# Reading a minibinder interface on a Pantoea fimbrial protein

Target, the type-1 fimbrial protein A chain from Pantoea: MGYRMLVAVLSLACFPLMAGHKWNVTLPGGRLSFSGEAIVAACQVDGVEKTVDMGQLSSNRFRYAGEYSPAVPFDIRLVNCSPRASHHVSVAFRGLTDTRMPSALSVGDAEDAASGVAIALADAEGRPVGVNSPLEPVWKLLNGTMSLHFIARYVSTTASVKGGRVDATATFLITYF

Starting design, a 63-residue minibinder: SVIEEIEIVIRQIYNVNDFIIAKIEAGDKIEPDDPDLLMLEQQIEILEELIEELEEKIEEAQQ

This is the structural model for those sequences.
Amino acid sequence: MGYRMLVAVLSLACFPLMAGHKWNVTLPGGRLSFSGEAIVAACQVDGVEKTVDMGQLSSNRFRYAGEYSPAVPFDIRLVNCSPRASHHVSVAFRGLTDTRMPSALSVGDAEDAASGVAIALADAEGRPVGVNSPLEPVWKLLNGTMSLHFIARYVSTTASVKGGRVDATATFLITYF
Amino acid sequence: SVIEEIEIVIRQIYNVNDFIIAKIEAGDKIEPDDPDLLMLEQQIEILEELIEELEEKIEEAQQ
């Protein structure tokens, strides 16, 4: 009840700063939710909330630490881009990470959560994109619409992976420069 | 530097190309106004401009 009123009040400020918020939908299998913020925007973010269905996690897929599941693609879509003052854009992912693999997202700590597994992010070519990393992928800004393509994978962090609920969240931060 | 800009754009082109190829392999039809094709067209135009700039800098350095 009060949560929606707080969001509505913030949006009435009538300034270009877009406040991010996240939506978590509980479904069978794993979820990766994103929320975004943009500062001094050369573009608008199309869909500041994103949910990626990671699919079900089967513990028998993983036998060793460091094994990866098949890729699940996702994108960040920028619209109405105008590269006047800015010529590049970078994306950073921030969030709670796995204690054994600090570059990967935590899958949550609920009682029924999966264990021994995290979510790794990469660009479309499979190059790692670390969570909370100072190294950020960069794109040259285009006019109009840009899709920034990424992949997510389950990665084992132990040899003893236990299936369960996956509820990972991250914030993406977009920097124009 | 111009070389760094070229490297960024080339990487972008590869990422978009891989995604387009994946759509084709999945049996999707690629329309002429596909957002990824429009992106690729712009990236190629930017790359051409950067190559021209690099050629100019090389010519100036050889003077």

Two binder helices face the target's strands and loops. Helix 1 runs past Val138, Trp139 and Lys140 toward the acidic Asp123 and Glu125, while helix 2 lies against the loop around Leu142. All structures and outcomes here are computed, inferred from predicted complexes rather than measured.

Each round is compared with the reference, the best design so far. Residues named with numbers up to 63 are the binder's, and the rest are the target's.

## Along helix 1

Round 1. What do Ile8→Glu and Tyr14→Phe do together?

Prediction: The effect is negative. Ile8 rests against Val138 and Trp139, whereas Tyr14 only grazes Glu125. A charge probably suits that hydrophobic patch poorly, but the variant cannot be placed reliably, and neither replacement is tested alone.

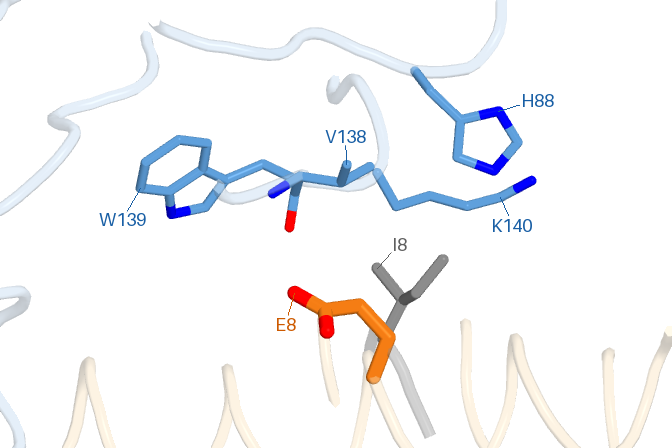
Ile8→Glu, overlaid on the reference pose near target Val138 and Trp139, with the old side chain gray, the new one orange and target residues blue. Each close-up shows one of several predicted models, with close polar atoms joined by dashes; a bond that most other predictions lack is treated as absent in the text.

Round 2. How does the design fare with Gln12→Leu and Asp18→Leu?

Prediction: Modelled binding is reduced. Gln12 touches Trp139 and hydrogen-bonds to the Lys140 backbone, a bond leucine's side chain cannot make. That loss may outweigh removing Asp18's negative charge beside Glu125, although the variant's position is uncertain.

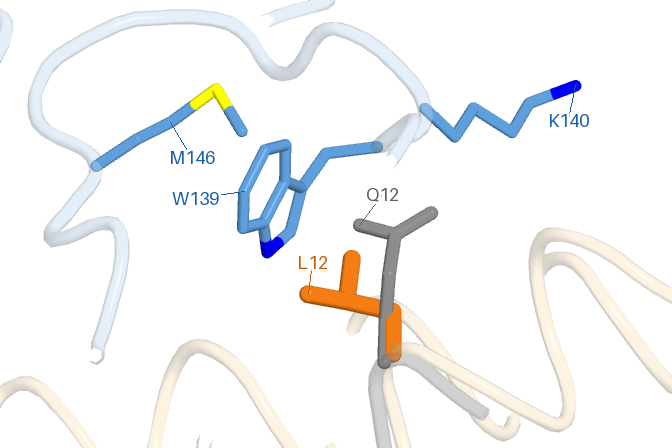
Gln12→Leu beside target Trp139, Lys140 and Met146.

Round 3. What follows from Asn15→Arg?

Prediction: Expected binding is reduced. Asn15 sits against Ala124 and Glu125 and hydrogen-bonds to the latter's backbone. With no dependable arrangement for the variant, contacts cannot explain the result.

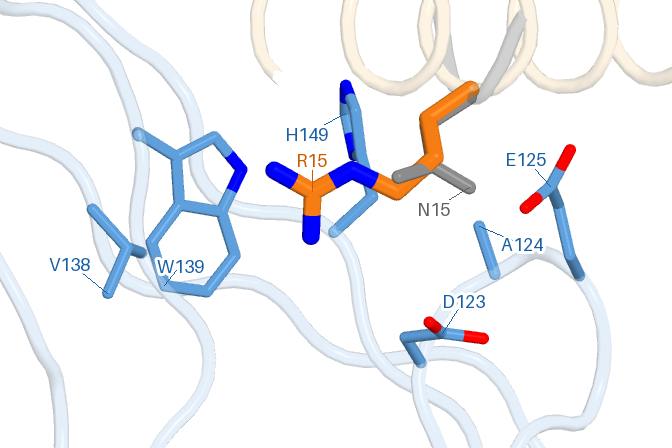
Asn15→Arg, overlaid on the reference pose near target Asp123, Ala124 and Glu125.

## The Leu142 loop and the acidic patch

Round 4. What happens with Met39→Ser on helix 2?

Prediction: The effect is positive, and Ser39 enters the reference. Methionine lies against Leu142, Met146 and Ser147, while serine instead hydrogen-bonds to the Thr145 backbone. A small polar side chain seems to fit this loop edge better.

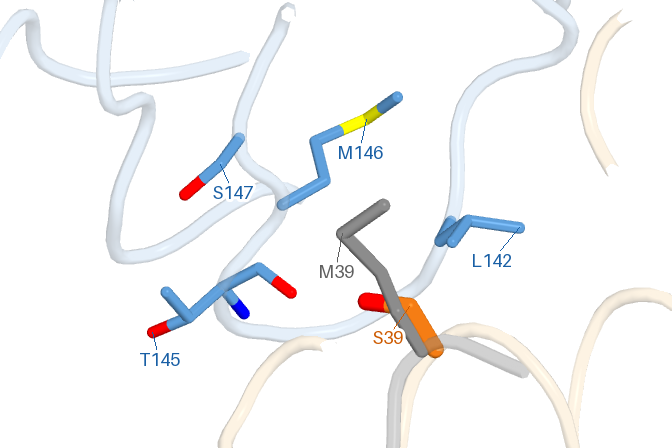
Met39→Ser among target Leu142, Thr145, Met146 and Ser147.

Round 5. What comes of pairing Asn15→Ile with Gln42→Glu?

Prediction: Computed binding is reduced. Ile15 adds contact with His149, Glu42 adds a hydrogen bond to Asn143, and Arg11 gains a salt bridge to Glu125, but Ser39 loses its backbone bond. These mixed changes offer no clear cause.

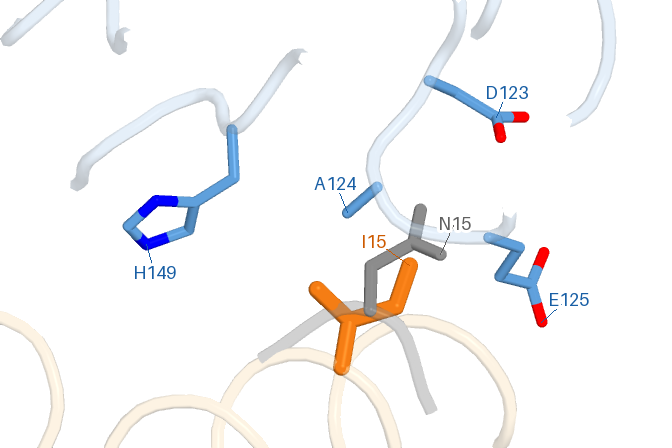
Asn15→Ile near target Ala124, Glu125 and His149.

Round 6. How do Asn15→Arg and Asp18→Asn act together?

Prediction: Modelled binding is improved, and both are carried forward. Arg15 forms salt bridges with Asp123 and Glu125, leans on Trp139 and hydrogen-bonds to the Val138 backbone. Asn18 removes a negative charge near Glu125 and bonds to the Ala124 backbone. Elsewhere, Arg11 pairs with Glu125 and Ser39 loses its bond.

Arginine alone was unfavorable in round 3, so neutralizing position 18 may help it engage the acidic patch. The reference has also acquired Ser39 since then, however, so Asn18 cannot take sole credit.

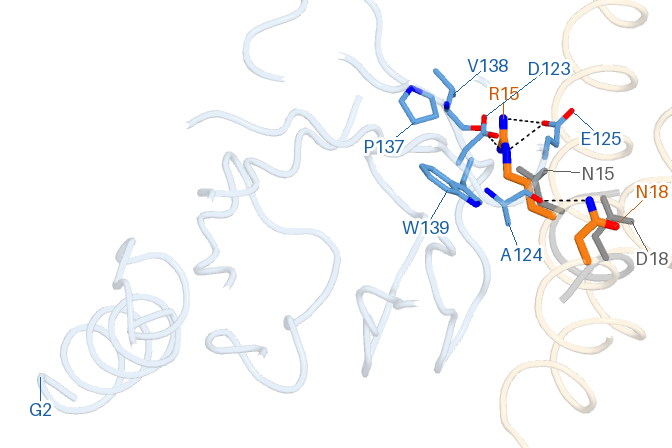
Asn15→Arg and Asp18→Asn with target Asp123, Ala124, Glu125, Val138 and Trp139.

## Beside Lys140 and Leu142

Round 7. What does Val9→Ser do?

Prediction: Expected binding is essentially unchanged, and the reference keeps Val9. Valine rests on Lys140 while serine hardly reaches it, suggesting that this contact contributes little.

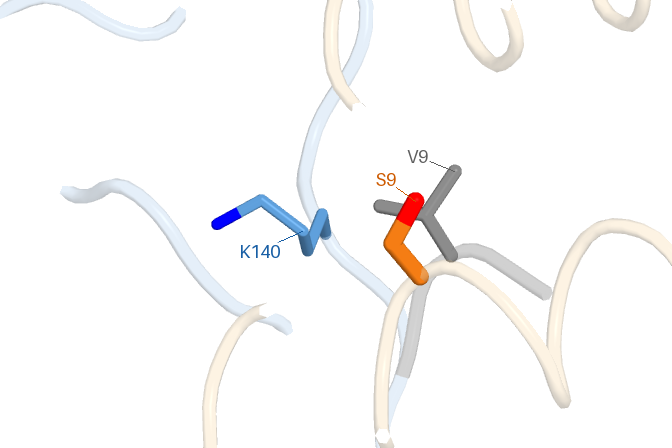
Val9→Ser next to target Lys140.

Round 8. How does Gln43→Thr fare?

Prediction: The effect is positive, so Thr43 is kept. Glutamine presses against Leu142, whereas threonine only brushes it, and the bond from Ser39 to Thr145 returns. A shorter side chain may let helix 2 settle more comfortably against the loop.

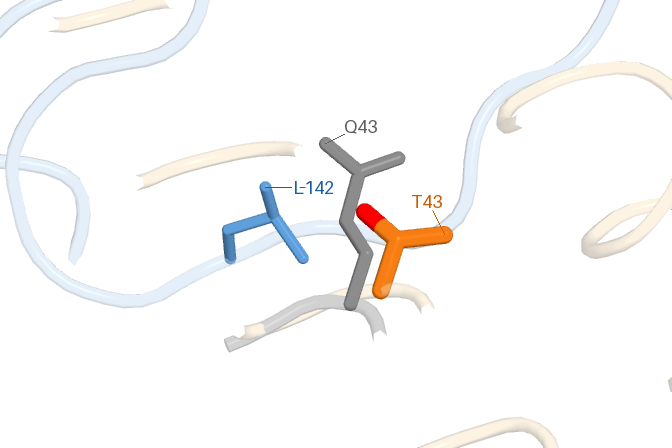
Gln43→Thr next to target Leu142.

## Around Asp123 and Glu125

Round 9. What results from Arg15→Ile with Gln42→Glu?

Prediction: Computed binding is greatly reduced. Ile15 touches Ala124, Glu125 and His149 but lacks arginine's salt bridge to Asp123 and its bond to the Val138 backbone. Asn18 also loses its backbone bond. Glu42's added hydrogen bond to Asn143 apparently cannot compensate.

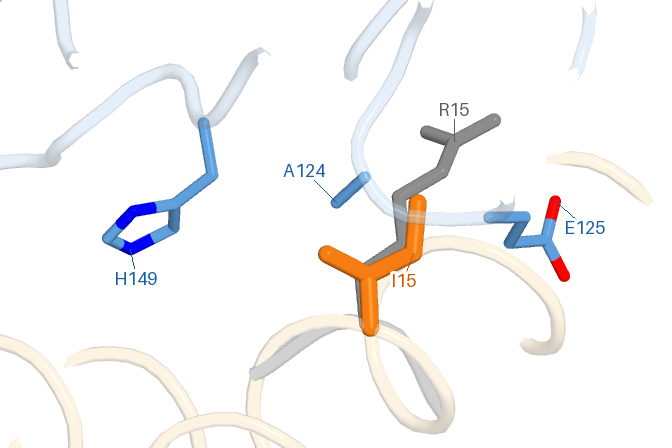
Arg15→Ile near target Ala124, Glu125 and His149, with the reference overlaid on the variant's pose.

Round 10. What does Arg15→Ile do alone?

Prediction: The effect is strongly negative. The same polar contacts of Arg15 and Asn18 disappear with Gln42 untouched, so this replacement suffices for a large loss. Hydrophobic contact seems a poor substitute for arginine's reach and charge.

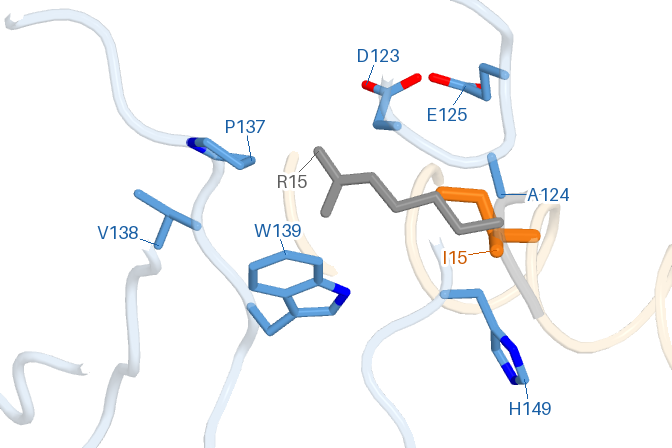
Arg15→Ile among target Asp123, Val138, Trp139 and His149.

Round 11. What is the effect of Tyr14→Arg?

Prediction: Modelled binding is improved, and Arg14 joins the reference. Tyrosine by now lies against Glu125, and arginine keeps that contact while adding a salt bridge, the likely source of the gain. Elsewhere, Asp36 settles against His149 and Ile46 eases away from Lys140.

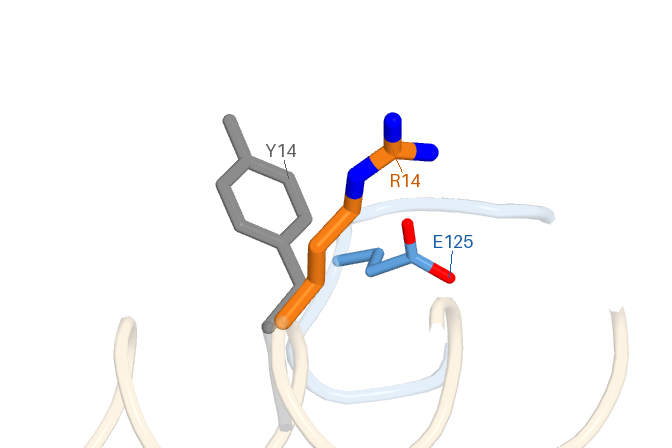
Tyr14→Arg beside target Glu125.

Round 12. How does the design respond to Arg14→Asp?

Prediction: Expected binding is reduced. Aspartate still touches Glu125, but the salt bridge gives way to neighboring negative charges, and the binder shifts. Together with round 11, this suggests that charge matters at position 14.

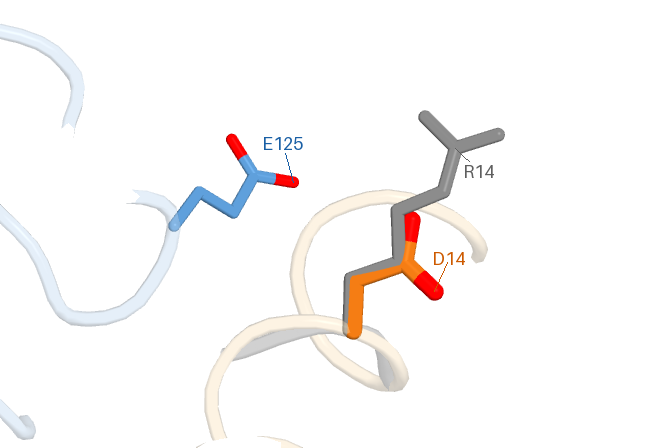
Arg14→Asp beside target Glu125, with the reference overlaid on the variant's pose.

## Across both helices

Round 13. With Arg14 present, what do Arg15→Ile and Gln42→Glu do?

Prediction: The effect is strongly negative. Position 15 loses its links to Asp123, Val138 and Trp139, Asn18 loses its bond, and Arg11 and Arg14 no longer sit snugly against Glu125. Glu42 again adds a bond to Asn143 without rescuing the design.

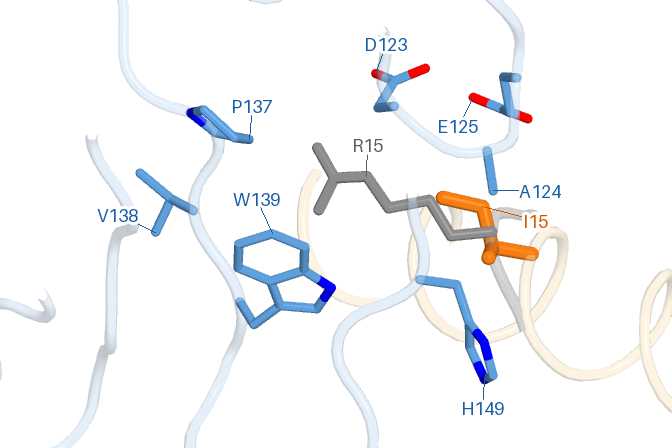
Arg15→Ile with target Asp123, Glu125, Val138 and Trp139.

Round 14. What happens with Thr43→Tyr?

Prediction: Computed binding is sharply reduced. Where threonine skims Leu142, tyrosine lies against both it and Lys140 and bonds to the Lys140 backbone. Yet Ile8 loses contact with Trp139, Arg15 fits less closely against Asp123, and Ser39 loses its bond. The bulky ring may gain its own contacts at the expense of the wider fit.

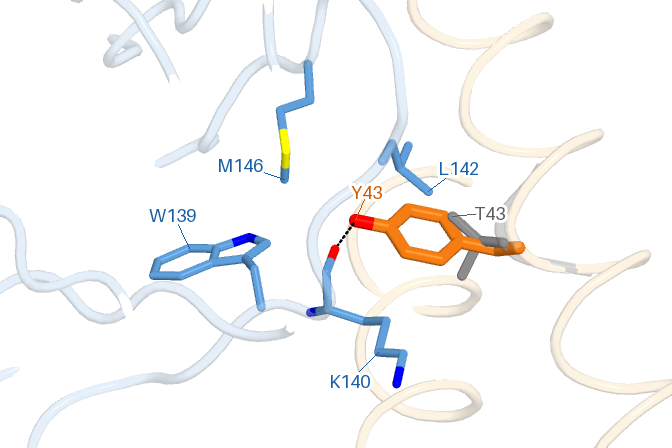
Thr43→Tyr among target Trp139, Lys140, Leu142 and Met146.

Round 15. How does Arg15→Ile alone affect this reference?

Prediction: Modelled binding is greatly reduced. Isoleucine again reaches His149, but the contacts lost in round 13 are lost here too. Neighboring Arg14 apparently cannot stand in for Arg15, so the placement of the arginine seems to matter.

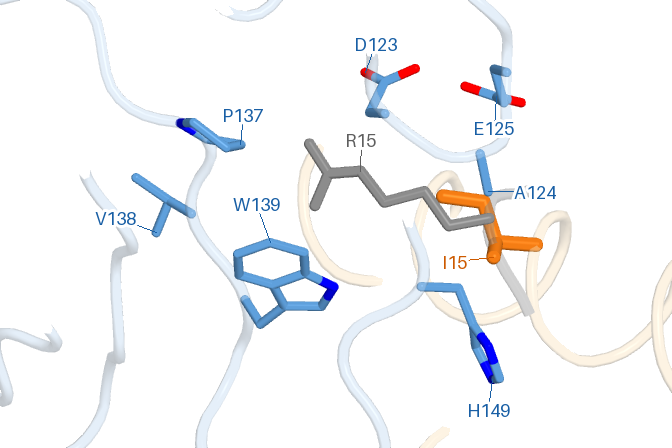
Arg15→Ile near target Asp123, Ala124, Glu125 and His149.

Round 16. What do Glu5→Ala and Ile46→Leu do together?

Prediction: The effect is strongly negative. Glu5 hydrogen-bonds to His88 and forms a salt bridge with Lys140, neither of which alanine's side chain can do. Ile46 only grazes Lys140, Leu141 and Leu142. Losing Glu5 is a plausible cause, but the replacements are not separated and the variant's placement is unreliable.

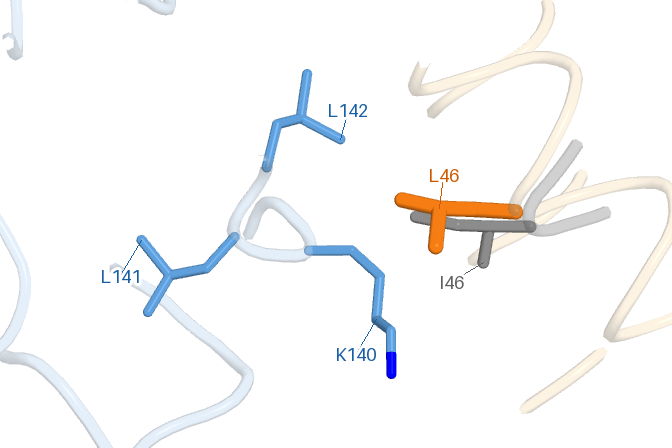
Ile46→Leu, overlaid on the reference pose near target Lys140, Leu141 and Leu142.

## The whole interface

The best design is the reference from round 11, with predicted binding greatly improved over the start. It carries Tyr14→Arg, Asn15→Arg, Asp18→Asn, Met39→Ser and Gln43→Thr, and its interface is modelled with confidence.

Final design: SVIEEIEIVIRQIRRVNNFIIAKIEAGDKIEPDDPDLLSLEQTIEILEELIEELEEKIEEAQQ

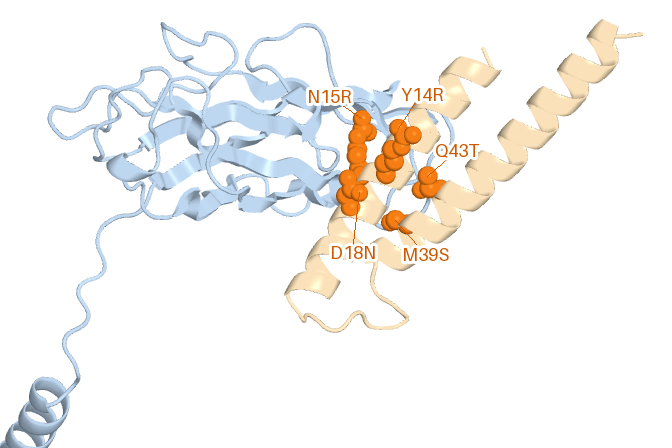
The final complex, with the target pale blue, the binder pale orange and side chains that differ from the start as orange spheres.

At the target's acidic patch, the predictions favor arginine at binder position 14 facing Glu125 and arginine at 15 reaching Asp123, accompanied by a neutral hydrogen-bonding residue such as Asn18. Along the Leu142 loop they favor small polar side chains, Ser39 and Thr43.

The modelled interface also rests on acidic Glu5 by Lys140, hydrophobic Ile8 on Val138 and Trp139, and the amides of Gln12 and Gln42 bonding to target backbone, though these are changed only in paired replacements. Phe19 and Asp36 meet His149 but are untested, while position 9 tolerates serine.

The predictions argue against aspartate at 14, isoleucine at 15 and a bulky ring at 43, and more generally against new contacts that cost the binder its existing salt bridges and backbone hydrogen bonds.